Fitting a minibinder to a MoaD/ThiS family protein

A binder for this site has to cover exposed hydrophobic side chains on a set of strands while accommodating the acidic and basic residues around them. Burying the former is generally favorable, but stripping water from a charged group is costly unless it gains a partner. The target was a MoaD/ThiS family protein from a Thermoprotei archaeon.

Target sequence: MIVNDSSMRLYVRFYARIKEEMGREAVNLNVKGSAMNIIDLLRILSKDKKMRKGTLIDYYLQGKLLIAVNEEIIRRNEEGKLILKDGDIIDIMPLPSGG

The starting binder was a helical protein of 94 residues: MLSEEEREREVAEEAEAFAELLKELAPDISPYDVEKWVRVFRIVAREVRREGFTKEEQRAALIFVLENVEEYIGEEVQEAMLDAVEELLGIDLQ

The predicted pose of the binder on its target:
């Protein structure tokens, strides 16, 4: 019998330039702990990972990413409020600068 | 005005039509890549149906999605996909 350690399984896909800079098309994450929002996820994905123009969370804060959770785009005012759930699928796409 | 269930049915029908169009325009495309771009299409199709989404925001999102298809599709295919998306979703991308 397996006793759960409050973990969350997330599947993250990267597209186009983000895929190239992350060096992979997708990642499966097992994250321990309590509730996590999209910003927390971006910080985890950015840890120990340098891209050409900063970390993944830097790209997001610069308005260079479009992010969908379970195929629904996260609006700018919602990223801190949406709590990720076990089994969530996240798609991270580049957004042209200035857009 | 559509219920969430009806919107999902419309998105699914539009995605199926888009998948067929994509296979026609890029006959050598892998099933994996078809699934990827159909998924991207569904994301956009849902977004354009959300309340508070202006025509400018809809157009920007769709152009952005189609730019991600450029990895293996030329400019002519991209233009055809923009036309198809405009027709399928009933929005003006100009």
């Amino acid at each position: 019998m397996i006793v759960n350690d409050s973990s969350m399984r997330l599947y993250v896909r990267f597209y186009a330039r983000i895929k190239e800079e992350m060096g992979r098309e997708a990642v499966n994450l097992n994250v321990k702990g309590s509730a996590m929002n999209i910003i927390d996820l971006l910080r985890i994905l950015s840890k120990d990972k340098k891209m050409r123009k900063g970390t993944l969370i830097d790209y997001y804060l610069q308005g260079k990413l479009l992010i969908a959770v379970n195929e629904e785009i996260i609006r700018r005012n919602e990223e801190g409020k949406l709590i990720l759930k076990d089994g969530d699928i996240i798609d991270i796409m580049p957004l042209p600068s200035g857009g | 005005m559509l219920s969430e269930e009806e919107r999902e049915r419309e998105v699914a029908e539009e995605a199926e039509a888009f998948a067929e169009l994509l296979k026609e325009l890029a006959p050598d495309i892998s099933p994996y890549d078809v699934e990827k771009w159909v998924r991207v299409f569904r994301i956009v199709a849902r977004e354009v149906r959300r309340e508070g989404f202006t025509k400018e925001e809809q157009r920007a999102a769709l152009i952005f999605v189609l730019e991600n298809v450029e990895e293996y599709i030329g400019e002519e295919v991209q233009e055809a996909m923009l036309d198809a998306v405009e027709e399928l979703l009933g929005i003006d991308l100009q």

All structures and effects on binding described here were computed, and none was measured. Every substitution was made in the binder, on the incumbent, meaning the best design up to that point.

1. The first design changed tryptophan 37 to alanine, arginine 49 to leucine and tyrosine 72 to glutamate, none of which had steadily touched the target. It ranked higher and became the incumbent. Binder Glu72 formed a salt bridge with target Lys19, while Ala37 and Leu49 stayed out of contact. Binder Lys36 and Glu51 also gained bridges, to target Glu25 and Arg75 respectively. Better charge pairing plausibly helped, though no single substitution can be credited.

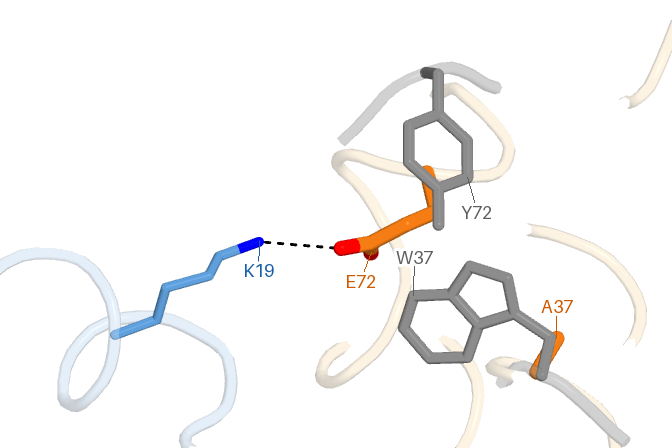
Tyrosine 72 to glutamate and tryptophan 37 to alanine with target Lys19, the old binder overlaid on the new pose; old side chains are gray, new ones orange and target residues blue. The close-ups each come from a single predicted structure, whose polar contacts are dashed; the text follows the consensus of the predictions, so the two can differ.

2. Next came lysine 36 to isoleucine, arginine 39 to lysine and glutamate 71 to aspartate. Lys36 had touched target Tyr15 and Glu25, Arg39 had lain against target Arg13 and hydrogen-bonded to Tyr15, and binder Glu71 had paired with target Lys19. The design ranked far worse, with no reliable binding arrangement. Even substitutions that keep a charge alter its reach, which may have mattered here.

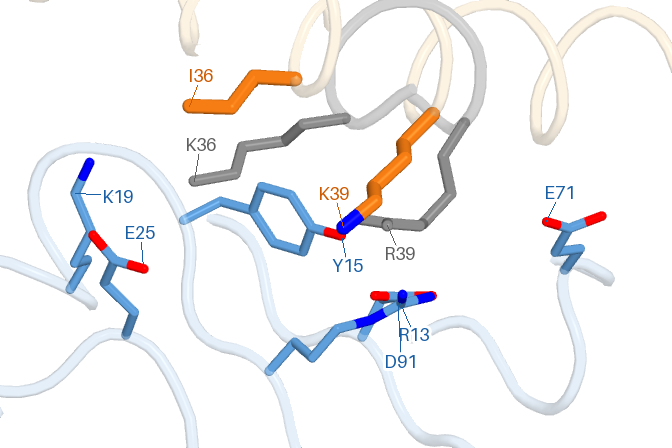
Arginine 39 to lysine and lysine 36 to isoleucine, with target Arg13, Tyr15, Lys19 and Glu25.

3. Arginine 39 to asparagine was combined with glutamate 51 to tyrosine, changing the partners of target Tyr15 and Arg75. Predicted binding was greatly reduced. Asn39 still touched target Arg13 but made no hydrogen bond to Tyr15. Tyr51 rested against target Arg75 and hydrogen-bonded to it, perhaps a poor exchange for a salt bridge.

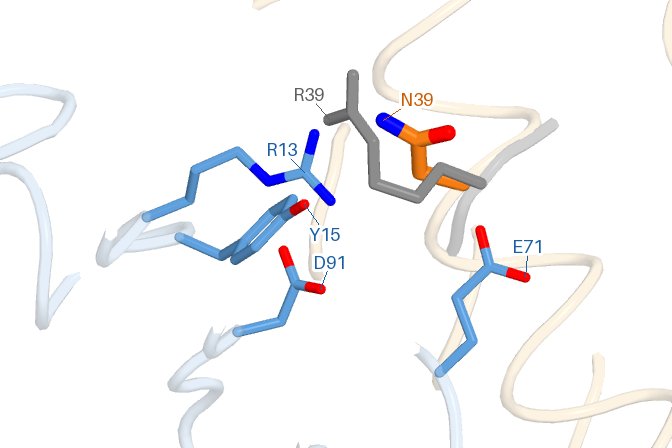
Arginine 39 to asparagine, with target Arg13, Tyr15, Glu71 and Asp91.

4. This design changed arginine 50 to asparagine and glutamate 67 to lysine. Arg50 had hydrogen-bonded to the backbone of target Ile73, despite the nearby positive charge of target Arg75, and Glu67 had only grazed target Ala16. It ranked lower. Lys67 remained peripheral, and Asn50 lost steady contact, probably being too short to reach that backbone.

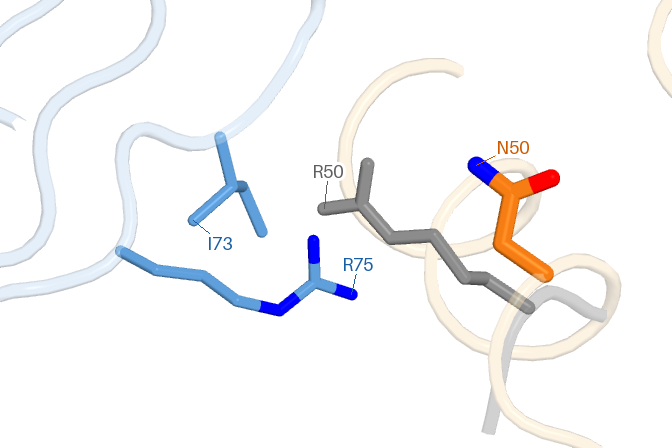
Arginine 50 to asparagine, with target Ile73 and Arg75.

5. Arginine 50 to glutamate, again at the contact with target Ile73, came with phenylalanine 64 to tyrosine. Phe64 had sat against target Leu66, Met93 and Pro96. The pair ranked much lower. Tyr64 left Met93 but gained a hydrogen bond to the backbone of target Pro94. Glu50 found no steady partner, not even target Arg75, and its inability to donate a hydrogen bond to a backbone carbonyl may have contributed.

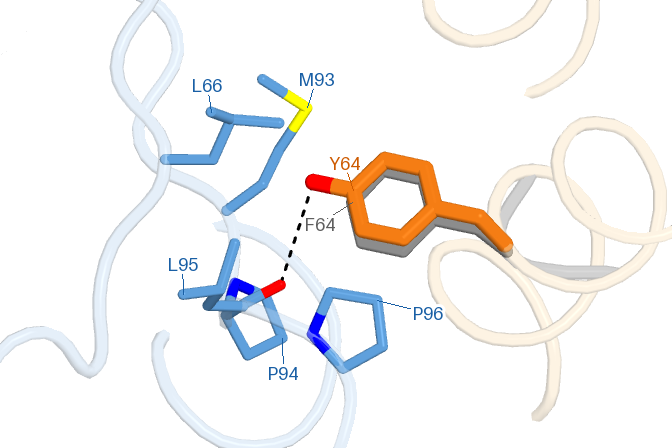
Phenylalanine 64 to tyrosine, with target Leu66, Met93, Pro94 and Pro96.

6. The next substitutions were tyrosine 32 to histidine and arginine 46 to leucine. Tyr32 had hydrogen-bonded to target Glu25, while Arg46 had engaged both the carboxylate and the backbone of target Glu71. Predicted binding was sharply reduced. His32 preserved its hydrogen bond, but Leu46 made no lasting contact, so the missing arginine seemed the likelier cause.

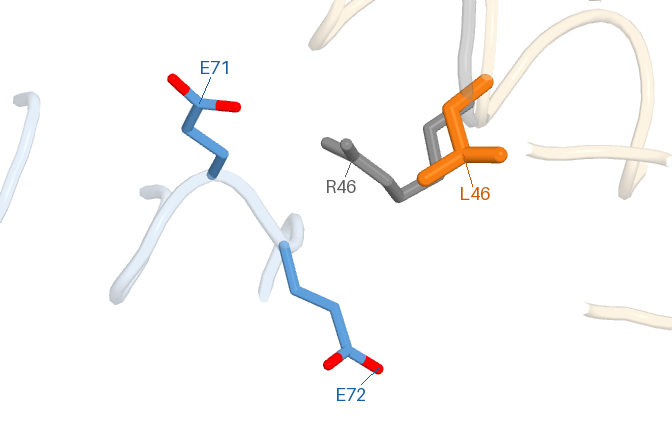
Arginine 46 to leucine, with target Glu71 and Glu72.

7. Phenylalanine 64 to tyrosine returned, this time with asparagine 68 to leucine. Both original residues had touched target Met93. The design ranked better and became the incumbent, carrying both substitutions forward. Tyr64 lay against target Leu66 and Pro96 and again bonded to the Pro94 backbone, while Leu68 covered target Met93 and Pro94. A nonpolar side chain should suit that surface better than an amide, although the two contributions were not separated. The result also pointed to Glu50 as the liability in design 5.

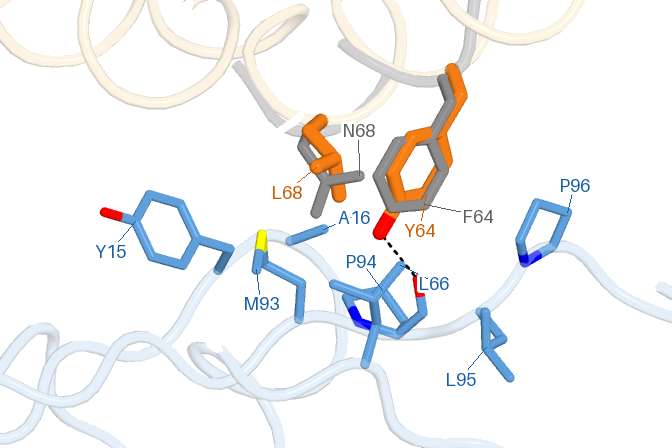
Phenylalanine 64 to tyrosine and asparagine 68 to leucine, with target Leu66, Met93, Pro94 and Pro96.

8. Lysine 36 to asparagine and glutamate 71 to tryptophan replaced the salt-bridge partners of target Glu25 and Lys19, respectively. This design ranked far below the incumbent. Asn36 only brushed target Tyr15, Trp71 settled against target Ala16, and binder Arg50 lost its backbone hydrogen bond. The added nonpolar contact apparently could not replace the polar ones.

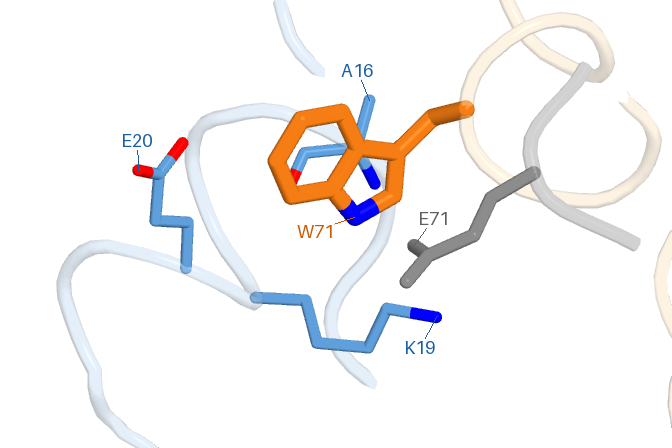
Glutamate 71 to tryptophan, with target Ala16, Lys19 and Glu20.

9. Arginine 42 to glutamate and arginine 46 to valine altered two residues that had both formed salt bridges with target Glu71. The ranking was much worse, and the binder could not be placed with confidence. Removing those positive charges and putting an acid beside the target's carboxylate probably turned attraction into repulsion.

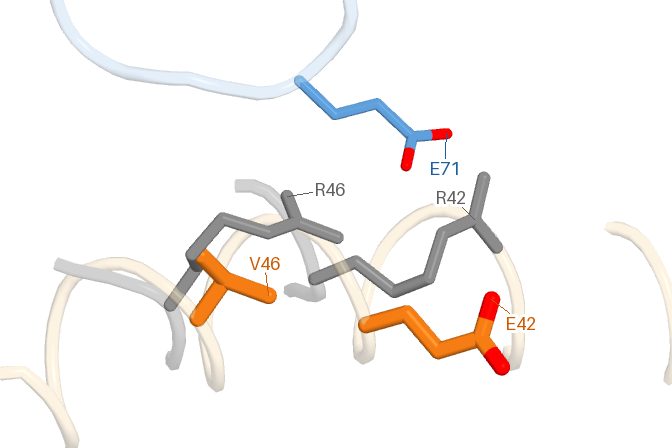
Arginine 46 to valine and arginine 42 to glutamate, with target Glu71.

10. Isoleucine 43 to leucine was paired with glutamate 51 to threonine. Ile43 had nestled among target Ala68, Glu71, Ile73 and Asp91, and Glu51 had paired with target Arg75. Predicted binding was heavily reduced, and no dependable pose emerged. Leucine branches differently from isoleucine and may have fitted poorly, but the loss of the acid was an equally possible cause.

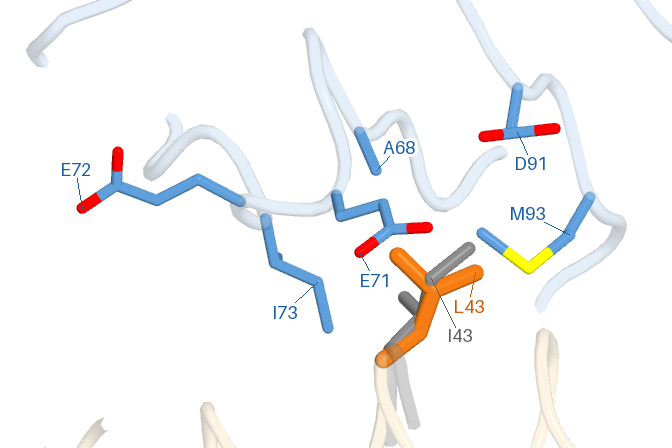
Isoleucine 43 to leucine, with target Ala68, Glu71, Ile73 and Asp91.

11. Methionine 1 to glycine, valine 34 to phenylalanine and isoleucine 63 to arginine all involved residues without a steady target contact. Predicted binding was essentially unchanged, and the incumbent stayed. The replacements made no steady contacts either, which probably explained the tolerance.

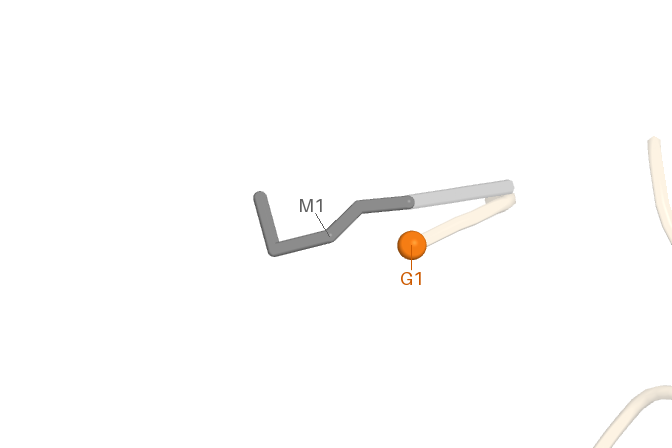
Methionine 1 to glycine, with no target residue near enough to be drawn.

12. This design changed lysine 36 to serine, glycine 52 to glutamate and valine 69 to phenylalanine. Only Lys36 had been in steady contact, with target Tyr15 and Glu25. It ranked about level with the incumbent and was not kept. Ser36 scarcely reached Tyr15, Glu52 had no partner, and binder Glu71 lost its bridge to target Lys19. However, Phe69 now leaned on target Tyr15 and binder Val40 touched target Met93, which may have offset the losses. Lys36 was therefore replaceable in this setting.

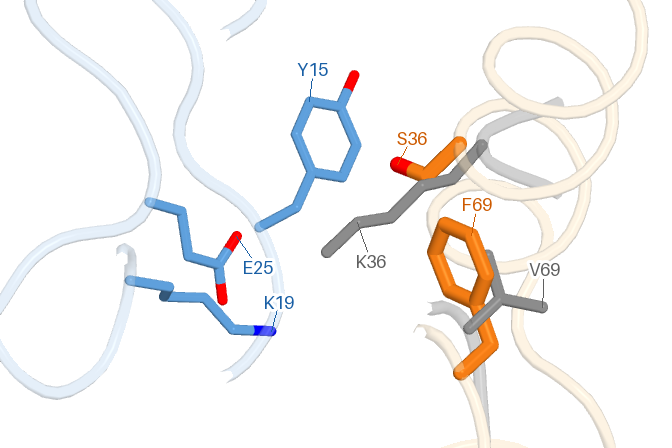
Lysine 36 to serine and valine 69 to phenylalanine, with target Tyr15, Lys19 and Glu25.

13. Arginine 39 to glutamate reversed a charge beside target Arg13 and Tyr15, and glutamate 72 to aspartate shortened a partner of target Lys19. The design ranked far lower, and its pose was uncertain. An acid might have been expected to suit Arg13, but target Glu71 and Asp91 also lay nearby and may have repelled it.

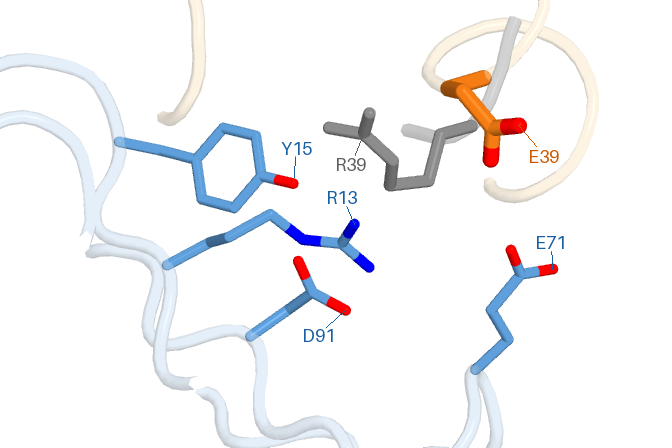
Arginine 39 to glutamate, overlaid on the earlier design's pose, with target Arg13, Tyr15, Glu71 and Asp91.

14. Isoleucine 43 to methionine accompanied arginine 50 to methionine. Ile43 had touched target Ala68 and its neighbors, while Arg50, in this incumbent, bridged to target Glu72 as well as bonding to the Ile73 backbone. The result ranked far worse. Met43 traded target Ala68 for Met93, Met50 had no steady contact, and binder Arg46 lost its bridge to target Glu71. Length without arginine's polar tip appeared insufficient at position 50, though Met43 may have shared the blame.

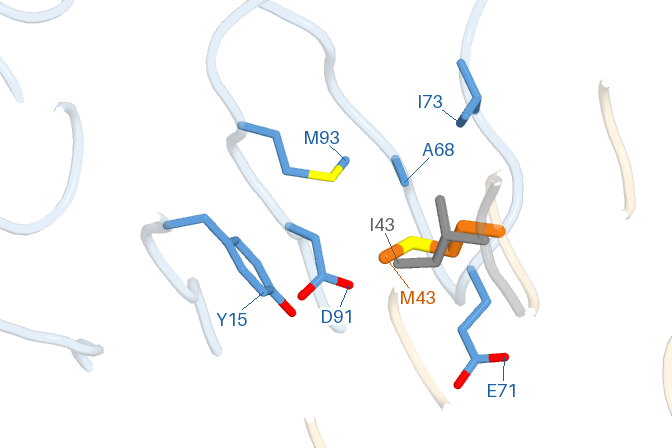
Isoleucine 43 to methionine, with target Ala68, Glu71, Ile73, Asp91 and Met93.

15. Arginine 39 to glutamate was tried again, now with arginine 50 to glutamine, changing the contacts with target Tyr15, Glu72 and Ile73. Predicted binding was again greatly reduced, with no trustworthy pose. Glu39 was shared with design 13 and so was a suspect, but neutral Gln50 would also have forfeited a salt bridge.

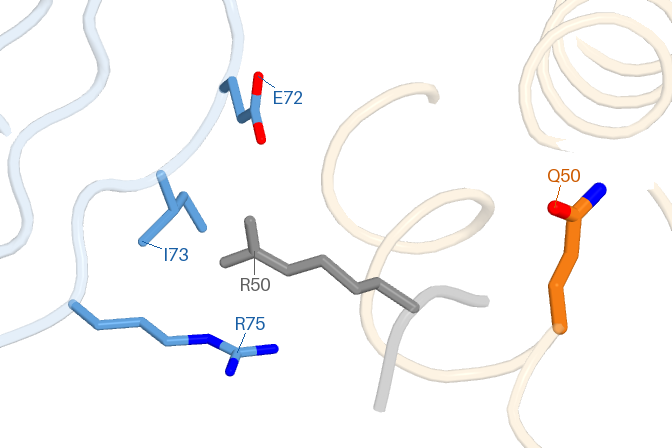
Arginine 50 to glutamine, overlaid on the earlier design's pose, with target Glu72, Ile73 and Arg75.

16. The next design combined tyrosine 32 to phenylalanine, valine 40 to alanine and tyrosine 64 to threonine. These residues had touched target Glu25, Tyr15 and the patch around Pro94, respectively. It ranked much lower and had no well-defined placement. Losing a hydrogen-bonding hydroxyl at 32 and bulk at 40 and 64 probably loosened several regions at once.

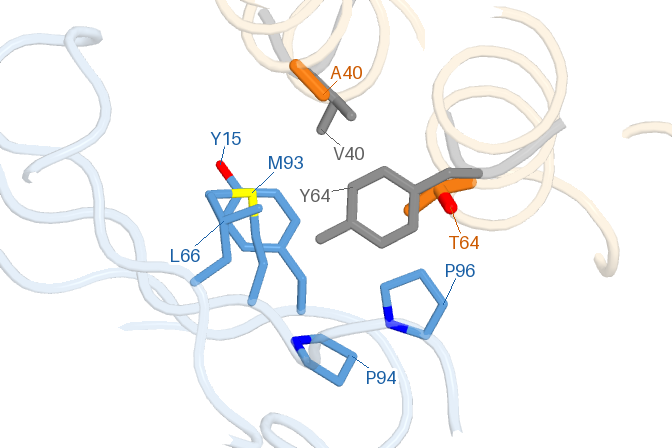
Tyrosine 64 to threonine and valine 40 to alanine, overlaid on the earlier design's pose, with target Tyr15, Leu66, Pro94 and Pro96.

17. Lysine 36 to leucine, isoleucine 43 to alanine and arginine 46 to glutamine replaced residues that had met target Glu25, Ile73 and Glu71, among others. The design fell far in the ranking, and its pose could not be trusted. Alanine likely left a gap in the interface, and glutamine offered target Glu71 no countercharge.

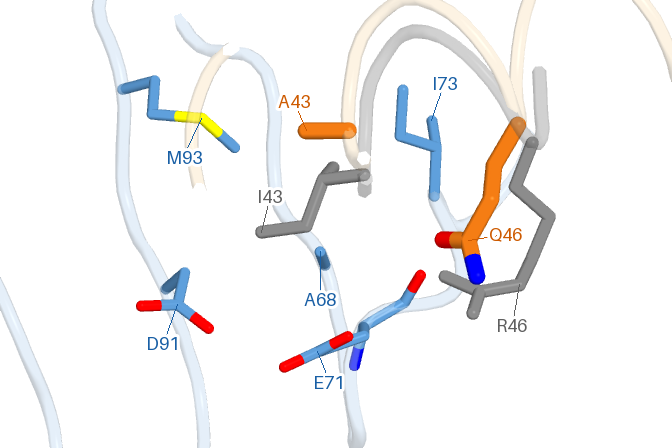
Isoleucine 43 to alanine and arginine 46 to glutamine, overlaid on the earlier design's pose, with target Ala68, Glu71, Ile73 and Asp91.

18. Arginine 42 to methionine and glutamate 71 to proline changed the partners of target Glu71 and Lys19, respectively. Predicted binding was greatly reduced. Met42 held no steady contact, and Pro71 only skimmed target Ala16 and Lys19. Besides the lost salt bridges, proline may have disturbed the binder's third helix.

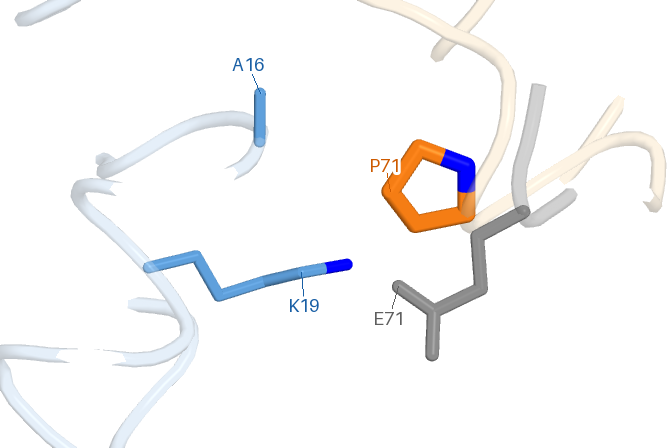
Glutamate 71 to proline, with target Ala16 and Lys19.

The best design overall was design 7, which ranked far higher than the start and had a confidently predicted interface. It carried Ala37, Leu49 and Glu72 from design 1, together with Tyr64 and Leu68.

Final sequence: MLSEEEREREVAEEAEAFAELLKELAPDISPYDVEKAVRVFRIVAREVLREGFTKEEQRAALIYVLELVEEEIGEEVQEAMLDAVEELLGIDLQ

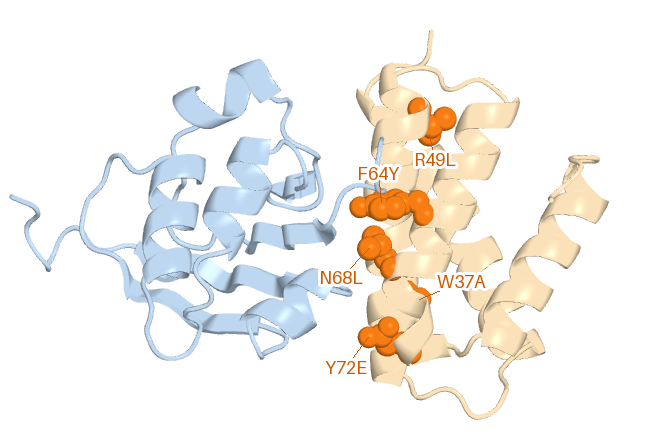
The whole final complex, with the target pale blue, the binder pale orange and side chains that differ from the start as orange spheres.

Most substitutions were tested in groups, so the preferences at single positions remain inferences. The predictions favored a hydrophobic center, with binder Ile43 against target Ala68 and Ile73, Val40 on target Tyr15, and Tyr64 and Leu68 over target Leu66, Met93, Pro94 and Pro96. Tyrosine at 64 also supplied a backbone hydrogen bond.

Around that center, they favored long, charged side chains. Binder Arg42 and Arg46 paired with target Glu71, Arg50 with target Glu72 and the Ile73 backbone, and Arg39 bonded to target Tyr15. Binder Glu51 met target Arg75, and the binder's glutamates at 71 and 72 met target Lys19. Target Glu25 accepted a hydrogen bond from tyrosine or histidine at binder position 32, while its bridge to Lys36 was more negotiable.

The predictions argued against shrinking or reshaping the central side chains, shortening the acids that face target Lys19, and replacing the binder's arginines at 39, 42, 46 or 50. Every design that changed one of those arginines ranked lower, even where the arginine sat close to a like charge.